# Antibody Fv mutations against a Phenylobacterium peptidase

The starting design is an antibody Fv whose heavy chain (HC) and light chain (LC) sit together on a mostly loop-formed patch of a peptidoglycan DD-metalloendopeptidase family protein from Phenylobacterium sp. All structures and effects here are computed predictions, and none has been confirmed by experiment.

Target sequence, possibly a single domain: REHEGVDYVATAGQTVTAPISGYVSKIGYAYPDDQTLRFVEIDNPALHLTARVFYVDPGVAVGDAVAIGHPIGAAHSLQQRYRGITDHVHLEIAEAGQKVDAQRLILARNETVPVEAAGD

Starting design: VH: QVQLQQSGAEVKKPGESLKISCKGSGYTFTDYFIGWVRQMPGKGLEWMGIIDPDDSNTRYSPSFQGQVTISADKSISTAYMQWSSLKASDTAMYYCARLDEVESKTRGYTLNLTIVIWGQGTMVTVSS VL: DIQMTQSPSTLSASVGDRVTITCRASQSIGNYLAWYQQKPGKAPKLLIYQATNLESGVPSRFSGSESGTEFTLTISSLQPDDFATYYCQQLSRGPFTFGQGTKLEIK

Predicted starting complex, target first:
Amino acid sequence: REHEGVDYVATAGQTVTAPISGYVSKIGYAYPDDQTLRFVEIDNPALHLTARVFYVDPGVAVGDAVAIGHPIGAAHSLQQRYRGITDHVHLEIAEAGQKVDAQRLILARNETVPVEAAGD
Amino acid sequence: QVQLQQSGAEVKKPGESLKISCKGSGYTFTDYFIGWVRQMPGKGLEWMGIIDPDDSNTRYSPSFQGQVTISADKSISTAYMQWSSLKASDTAMYYCARLDEVESKTRGYTLNLTIVIWGQGTMVTVSS
Amino acid sequence: DIQMTQSPSTLSASVGDRVTITCRASQSIGNYLAWYQQKPGKAPKLLIYQATNLESGVPSRFSGSESGTEFTLTISSLQPDDFATYYCQQLSRGPFTFGQGTKLEIK
Repeated sequence: REHEGVDYVATAGQTVTAPISGYVSKIGYAYPDDQTLRFVEIDNPALHLTARVFYVDPGVAVGDAVAIGHPIGAAHSLQQRYRGITDHVHLEIAEAGQKVDAQRLILARNETVPVEAAGD
Repeated sequence: QVQLQQSGAEVKKPGESLKISCKGSGYTFTDYFIGWVRQMPGKGLEWMGIIDPDDSNTRYSPSFQGQVTISADKSISTAYMQWSSLKASDTAMYYCARLDEVESKTRGYTLNLTIVIWGQGTMVTVSS
Repeated sequence: DIQMTQSPSTLSASVGDRVTITCRASQSIGNYLAWYQQKPGKAPKLLIYQATNLESGVPSRFSGSESGTEFTLTISSLQPDDFATYYCQQLSRGPFTFGQGTKLEIK
């Protein structure tokens, strides 16, 4: 099917934040054969939005309420699986159950990028 | 009771096709990954591959990529392994296994996938 | 791929002995390691998960330890029910490789 995700450069250990408000609905695996590459899923039924933020060590649990910009975990290094690739987080957003262009949606809604600047 | 019930033993000839099944019961099938393990007669355990039954995301060990097909039908809580053309070297015991996520004592990423639940195995014999 | 080198291949021991089985990973796997016991004609049974945690219902004479990429299964006082084949498995990233096994035989 169509692939509609956005990559944001992130250093391993960098704080990753919620790209939408809602509730953590799932903490999953990007691949069934890798325990180190997780995603955090946030569901907002009022906005009919679901976001998945991949390649993150989760710092939240299913059922937690989050606001845009709330810390949800730390970026996990991709080097063990993809040597030489720039470390990043991957964002997918579904609106009304259909994947959409996450970058355009974030810009159109004036919402935050899911990674904080390095430091602190 | 959580169970993985595998289909019965198979005796086949080289070149024949085969599809064996692994039915999960007593739990929500789409919540857990299903892995497959081969054990040739008198030999050790070999990891073959794994599927997420919720979206059919499938990963294979390199040795088995292109040699078998792993699939699932979540509507009947069943995972499958399929050969299009069996070889004598496919003679083995085949296990399906559920990967359980162990609940963390602390919130976050102290979770671990571990195989707790195994199917009983399906013996496949391929001979002329 | 991550290789798991398990030793020894065969171990002869007597009831009451302390036995140790070792697995070494070719790369860092954190604590993503499990130990299994298998008896002839049966599916494997989980003994230890996360390298050191004893699975429910497994006797306390079984223990696991880790140091870097070296992992050890110890049976503190061998019982007749413990004669079986033992496998380690890494579960960090795929393929989720097993060690080649250790057959524990009665002396």

Numbering is sequential along each chain rather than by an antibody scheme. Binder residues carry HC or LC, and other numbered residues belong to the target.

HC F33 lies against Y29 and P32, while HC I50 and HC R59 cover P32 and D33. HC N57 touches P32 and hydrogen-bonds to the A30 backbone. From CDR-H3, HC E101 meets Y29, HC Y109 reaches P58, and HC L113 spans Y29 and Q35. CDR-L3 makes backbone hydrogen bonds to D33 and Q35, with LC F96 resting on D33 and LC R93 on Q80.

Each design is compared with the template, the best design so far.

## 1. HC position 50

The mutation is I to V at HC position 50, in CDR-H2. Predicted binding is unchanged.

Valine keeps isoleucine's contacts with P32 and D33, and LC R93 gains a hydrogen bond to Q80. A slightly shorter branched side chain appears to serve equally well. The starting design remains the template.

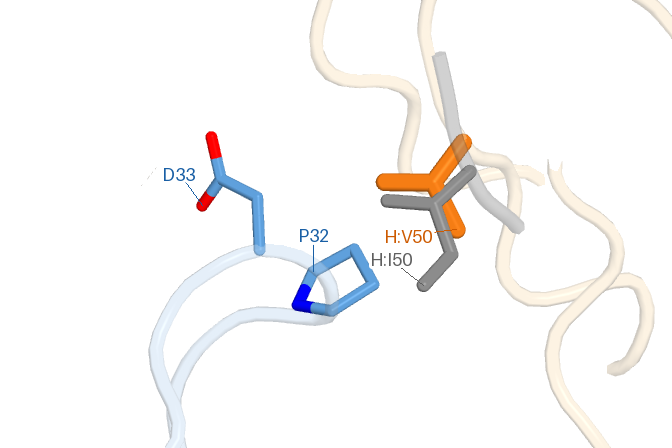
I to V at HC position 50 beside P32 and D33, with the old side chain gray, the new one orange and target residues blue. Each close-up shows one of several predicted models, with close polar atoms joined by dashes; only those that persist from model to model count as bonds in the text.

## 2. HC positions 109 and 111

Two CDR-H3 mutations come together: Y to N at HC position 109 and L to T at HC position 111. This design is predicted to bind more tightly.

HC N109 gives up the tyrosine's contact with P58 and finds no stable replacement. Where leucine only grazed Q35 and R38, HC T111 makes a backbone hydrogen bond to Y29. Smaller, polar side chains may let the loop settle better, but neither mutation can be credited alone. Both enter the template.

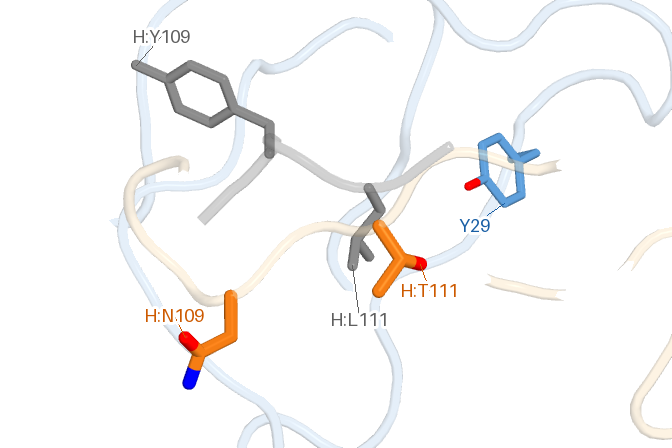
Y to N at HC position 109 and L to T at HC position 111 near Y29, with the old binder laid onto the new pose.

## 3. HC position 50 and LC position 32

This design combines I to W at HC position 50 with Y to H at LC position 32, in CDR-L1. It ranks far lower.

In the template, HC I50 rests on P32 and D33, and LC Y32 on Q35. The variant cannot be placed reliably, so its contacts are unknown. Tryptophan may crowd the target loop, or histidine may cover Q35 less well. Neither mutation is kept.

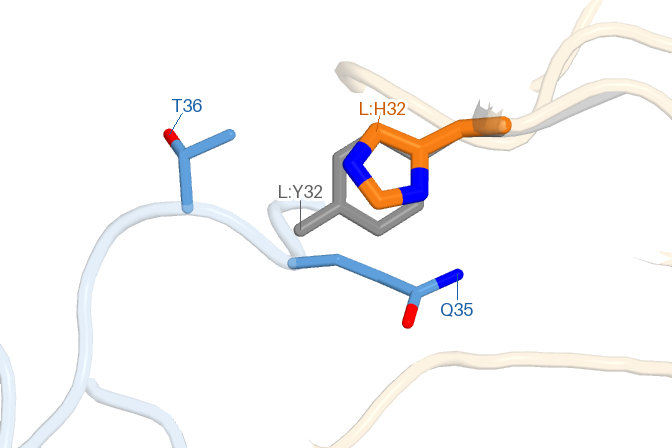
Y to H at LC position 32 near Q35 and T36, with the variant laid onto the earlier design's pose.

## 4. HC position 57

Changing N to D at HC position 57, in CDR-H2, is expected to enhance affinity.

Both side chains lie against P32, so the contacts do not explain the gain. Aspartate is about the same size and adds a negative charge, which might offset nearby positive charge such as that of HC R59. HC D57 joins the template.

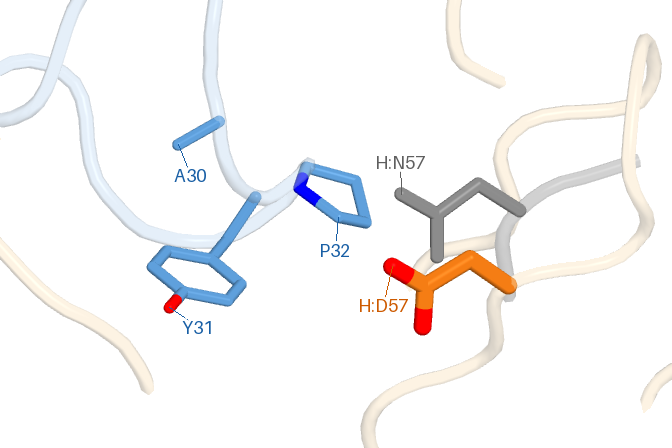
N to D at HC position 57, alongside A30, Y31 and P32.

## 5. HC position 59 and LC position 96

R to K at HC position 59, in CDR-H2, is paired with F to K at LC position 96, in CDR-L3. The design is inferior by the score.

HC K59 still touches D33 but loses P32, and like the arginine it holds a positive charge near R81. LC K96 trades the ring's packing on D33 for a hydrogen bond to the P32 backbone. HC I50 also loses D33, while HC T111 gains hydrogen bonds to Y29 and R38, and LC R93 reaches D34. The new contacts seem not to repay the lost packing. The template stands.

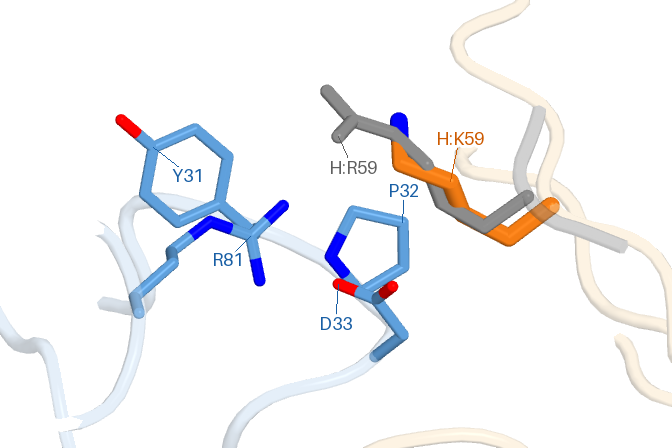
R to K at HC position 59, with Y31, P32, D33 and R81.

## 6. LC position 96

With F to D at LC position 96 as the only mutation, predicted binding is reduced.

Phenylalanine lies against D33, whereas aspartate holds no lasting target contact and may be repelled by the acidic loop. Lysine here was also part of a lower-ranked design, so the shared problem is plausibly the missing hydrophobic ring. LC F96 stays.

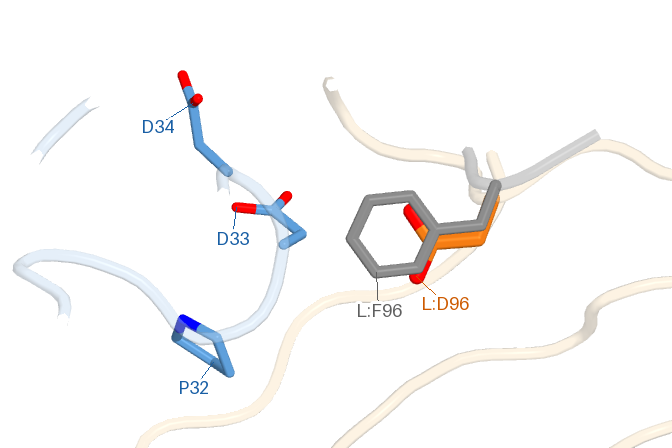
F to D at LC position 96, near P32, D33 and D34.

## 7. HC position 113 and LC position 94

The mutations are L to S at HC position 113, in CDR-H3, and G to S at LC position 94, in CDR-L3. The design is predicted to bind much more weakly.

HC S113 keeps the backbone bond to Q35 and adds hydrogen bonds to Y29, which it still touches, but the leucine's packing on Q35 disappears. LC S94 retains its backbone bond to D33 and now presses against that residue. HC R59 gains a salt bridge to D33 as HC I50 loses contact with it.

Lost hydrophobic bulk or a side chain intruding at the glycine could each explain the drop. Both mutations are discarded.

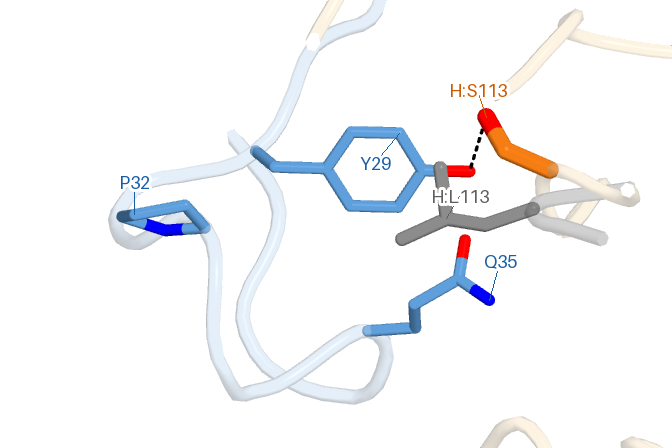
L to S at HC position 113, among Y29, P32 and Q35.

## 8. HC position 111

T to K at HC position 111 leaves predicted binding about the same.

In the current template, the threonine only brushes Y29 and R38. HC K111 forms a backbone hydrogen bond to R38, and the side chain itself seems to add little. HC T111 is retained.

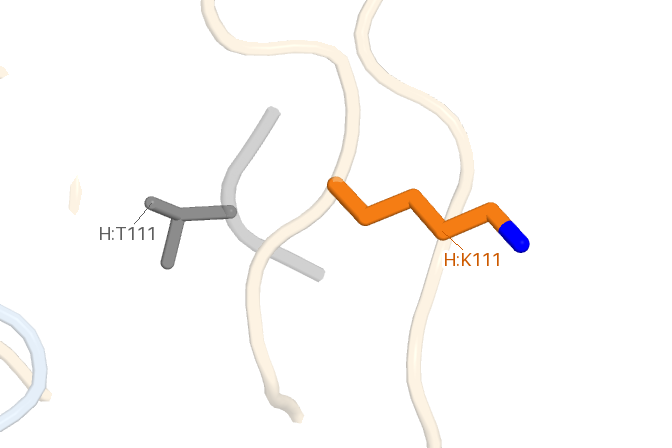
T to K at HC position 111, with the old binder laid onto the new pose and no target residue close enough to draw.

## 9. HC position 109

A design with N to K at HC position 109 ranks level with the template.

In this template the asparagine hydrogen-bonds to R38. Lysine gives that up and just grazes P58, which suggests the bond contributes little. HC N109 stays.

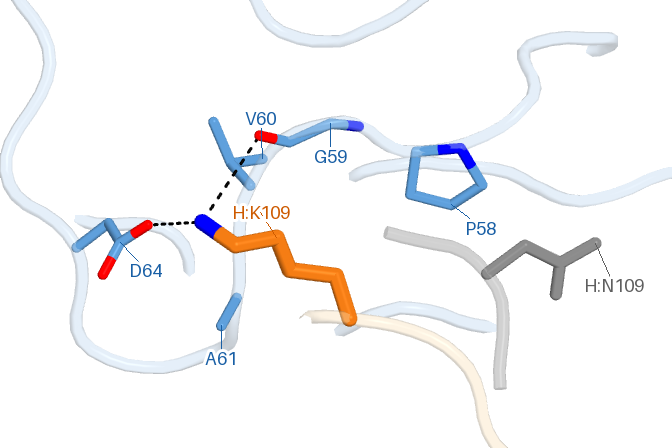
N to K at HC position 109 near P58, V60 and D64, with the old binder laid onto the new pose.

## 10. HC positions 33 and 52

F to M at HC position 33, in CDR-H1, accompanies D to R at HC position 52, in CDR-H2. The score shows no clear difference.

Methionine, also hydrophobic, preserves the contacts with Y29 and P32. The aspartate hardly reached P32, but HC R52 lies against it and hydrogen-bonds to the backbone of Y29 and A30. LC Y32 loses a contact with T36. The mutations may be individually neutral or may cancel, and neither is adopted.

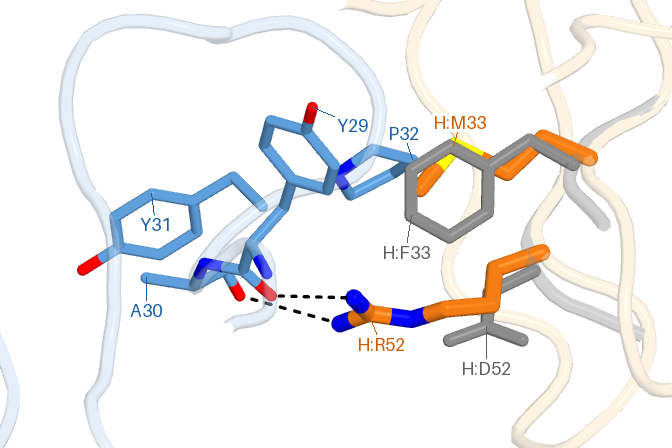
F to M at HC position 33 and D to R at HC position 52, along Y29, A30, Y31 and P32.

## 11. HC position 110

After T to R at HC position 110, in CDR-H3, predicted binding is unchanged.

Neither side chain engages the target consistently, which probably explains why the added length and charge are tolerated. The template stays as it is.

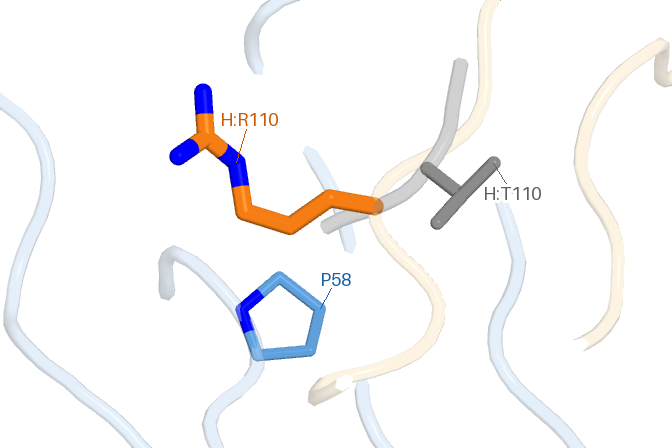
T to R at HC position 110, near P58.

## 12. HC positions 101 and 111

This design carries E to W at HC position 101 and T to A at HC position 111, both in CDR-H3. The pair is expected to reduce affinity.

Tryptophan meets Y29 as glutamate did, and HC A111 replaces light contact with backbone hydrogen bonds to Y29 and R38. HC R59 gains a salt bridge to D33 but leaves P32, and LC Y32 leaves T36. Removing an acid from the neighborhood of R38 may be costly, though the alanine could also be responsible. Neither mutation is kept.

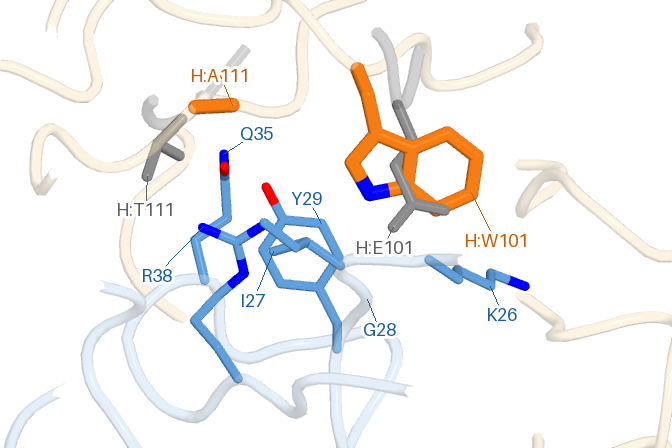
E to W at HC position 101 and T to A at HC position 111, near I27, Y29, Q35 and R38.

## 13. LC position 92

The mutation is S to I at LC position 92, in CDR-L3. Predicted binding is improved.

Isoleucine preserves the serine's backbone bond to Q35 and adds packing on T36, which LC Y32 no longer touches. LC R93 gains contact with D34 and loses its hydrogen bond to Q80. A branched hydrophobic side chain plausibly suits the methyl group of T36. LC I92 enters the template.

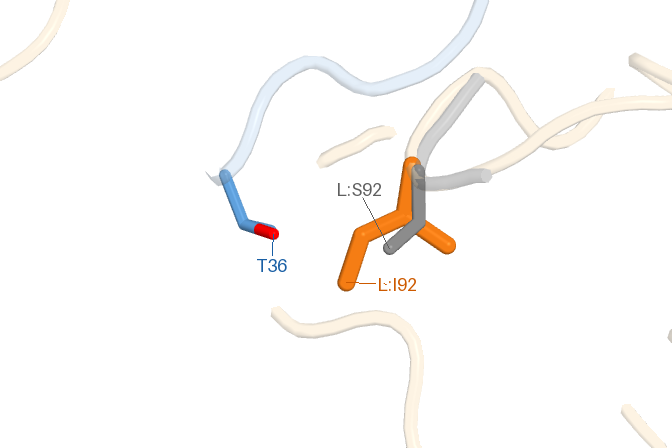
S to I at LC position 92, beside T36.

## 14. HC position 110

T to N at HC position 110 has no clear effect on predicted binding.

The threonine now skims R38 and P58, while asparagine makes no persistent contact. Neighboring HC T111 picks up a hydrogen bond to R38. As with arginine, the position appears peripheral, and HC T110 stays.

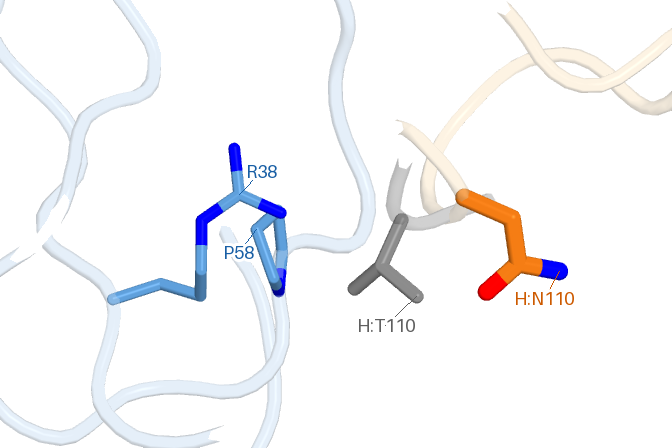
T to N at HC position 110, near R38 and P58.

## Final design

Design 13 is the best overall and ranks far higher than the start, with a moderately confident predicted interface. It carries HC D57, HC N109, HC T111 and LC I92. In its model, HC E101 forms a salt bridge with R38 and LC Q27 hydrogen-bonds to Q80.

Final sequence: VH: QVQLQQSGAEVKKPGESLKISCKGSGYTFTDYFIGWVRQMPGKGLEWMGIIDPDDSDTRYSPSFQGQVTISADKSISTAYMQWSSLKASDTAMYYCARLDEVESKTRGNTTNLTIVIWGQGTMVTVSS VL: DIQMTQSPSTLSASVGDRVTITCRASQSIGNYLAWYQQKPGKAPKLLIYQATNLESGVPSRFSGSESGTEFTLTISSLQPDDFATYYCQQLIRGPFTFGQGTKLEIK

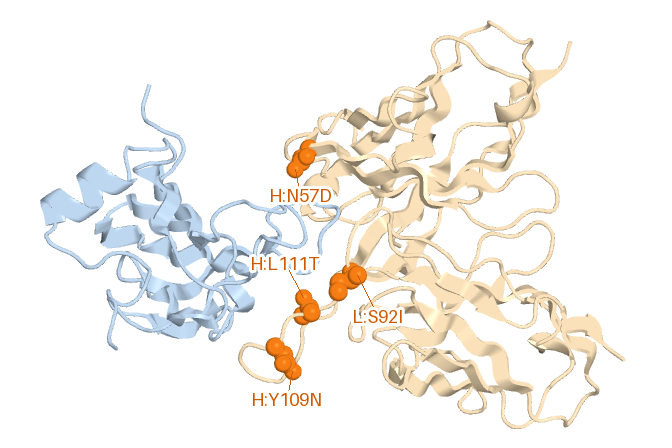
The final complex, with the target pale blue, the binder pale orange and side chains that differ from the start as orange spheres.

## What the target wants

The predictions favor close packing along the target from Y29 to T36, anchored by backbone hydrogen bonds from HC L113 and LC L91, LC I92 and LC G94. Hydrophobic side chains suit this stretch: phenylalanine at HC 33, isoleucine or valine at HC 50, leucine at HC 113, isoleucine at LC 92 and phenylalanine at LC 96. Aspartate is favored over asparagine at HC 57, and glutamate at HC 101 gives R38 a partner. Asparagine at HC 109 and threonine at HC 111 are favored as a pair, though each tolerates lysine, and HC 110 is permissive.

The predictions argue against a charge at LC 96 and against trading packing for extra polar contacts. Tryptophan at HC 50 or HC 101, histidine at LC 32, and serine at HC 113 or LC 94 are also suspect, although each appears only alongside another mutation.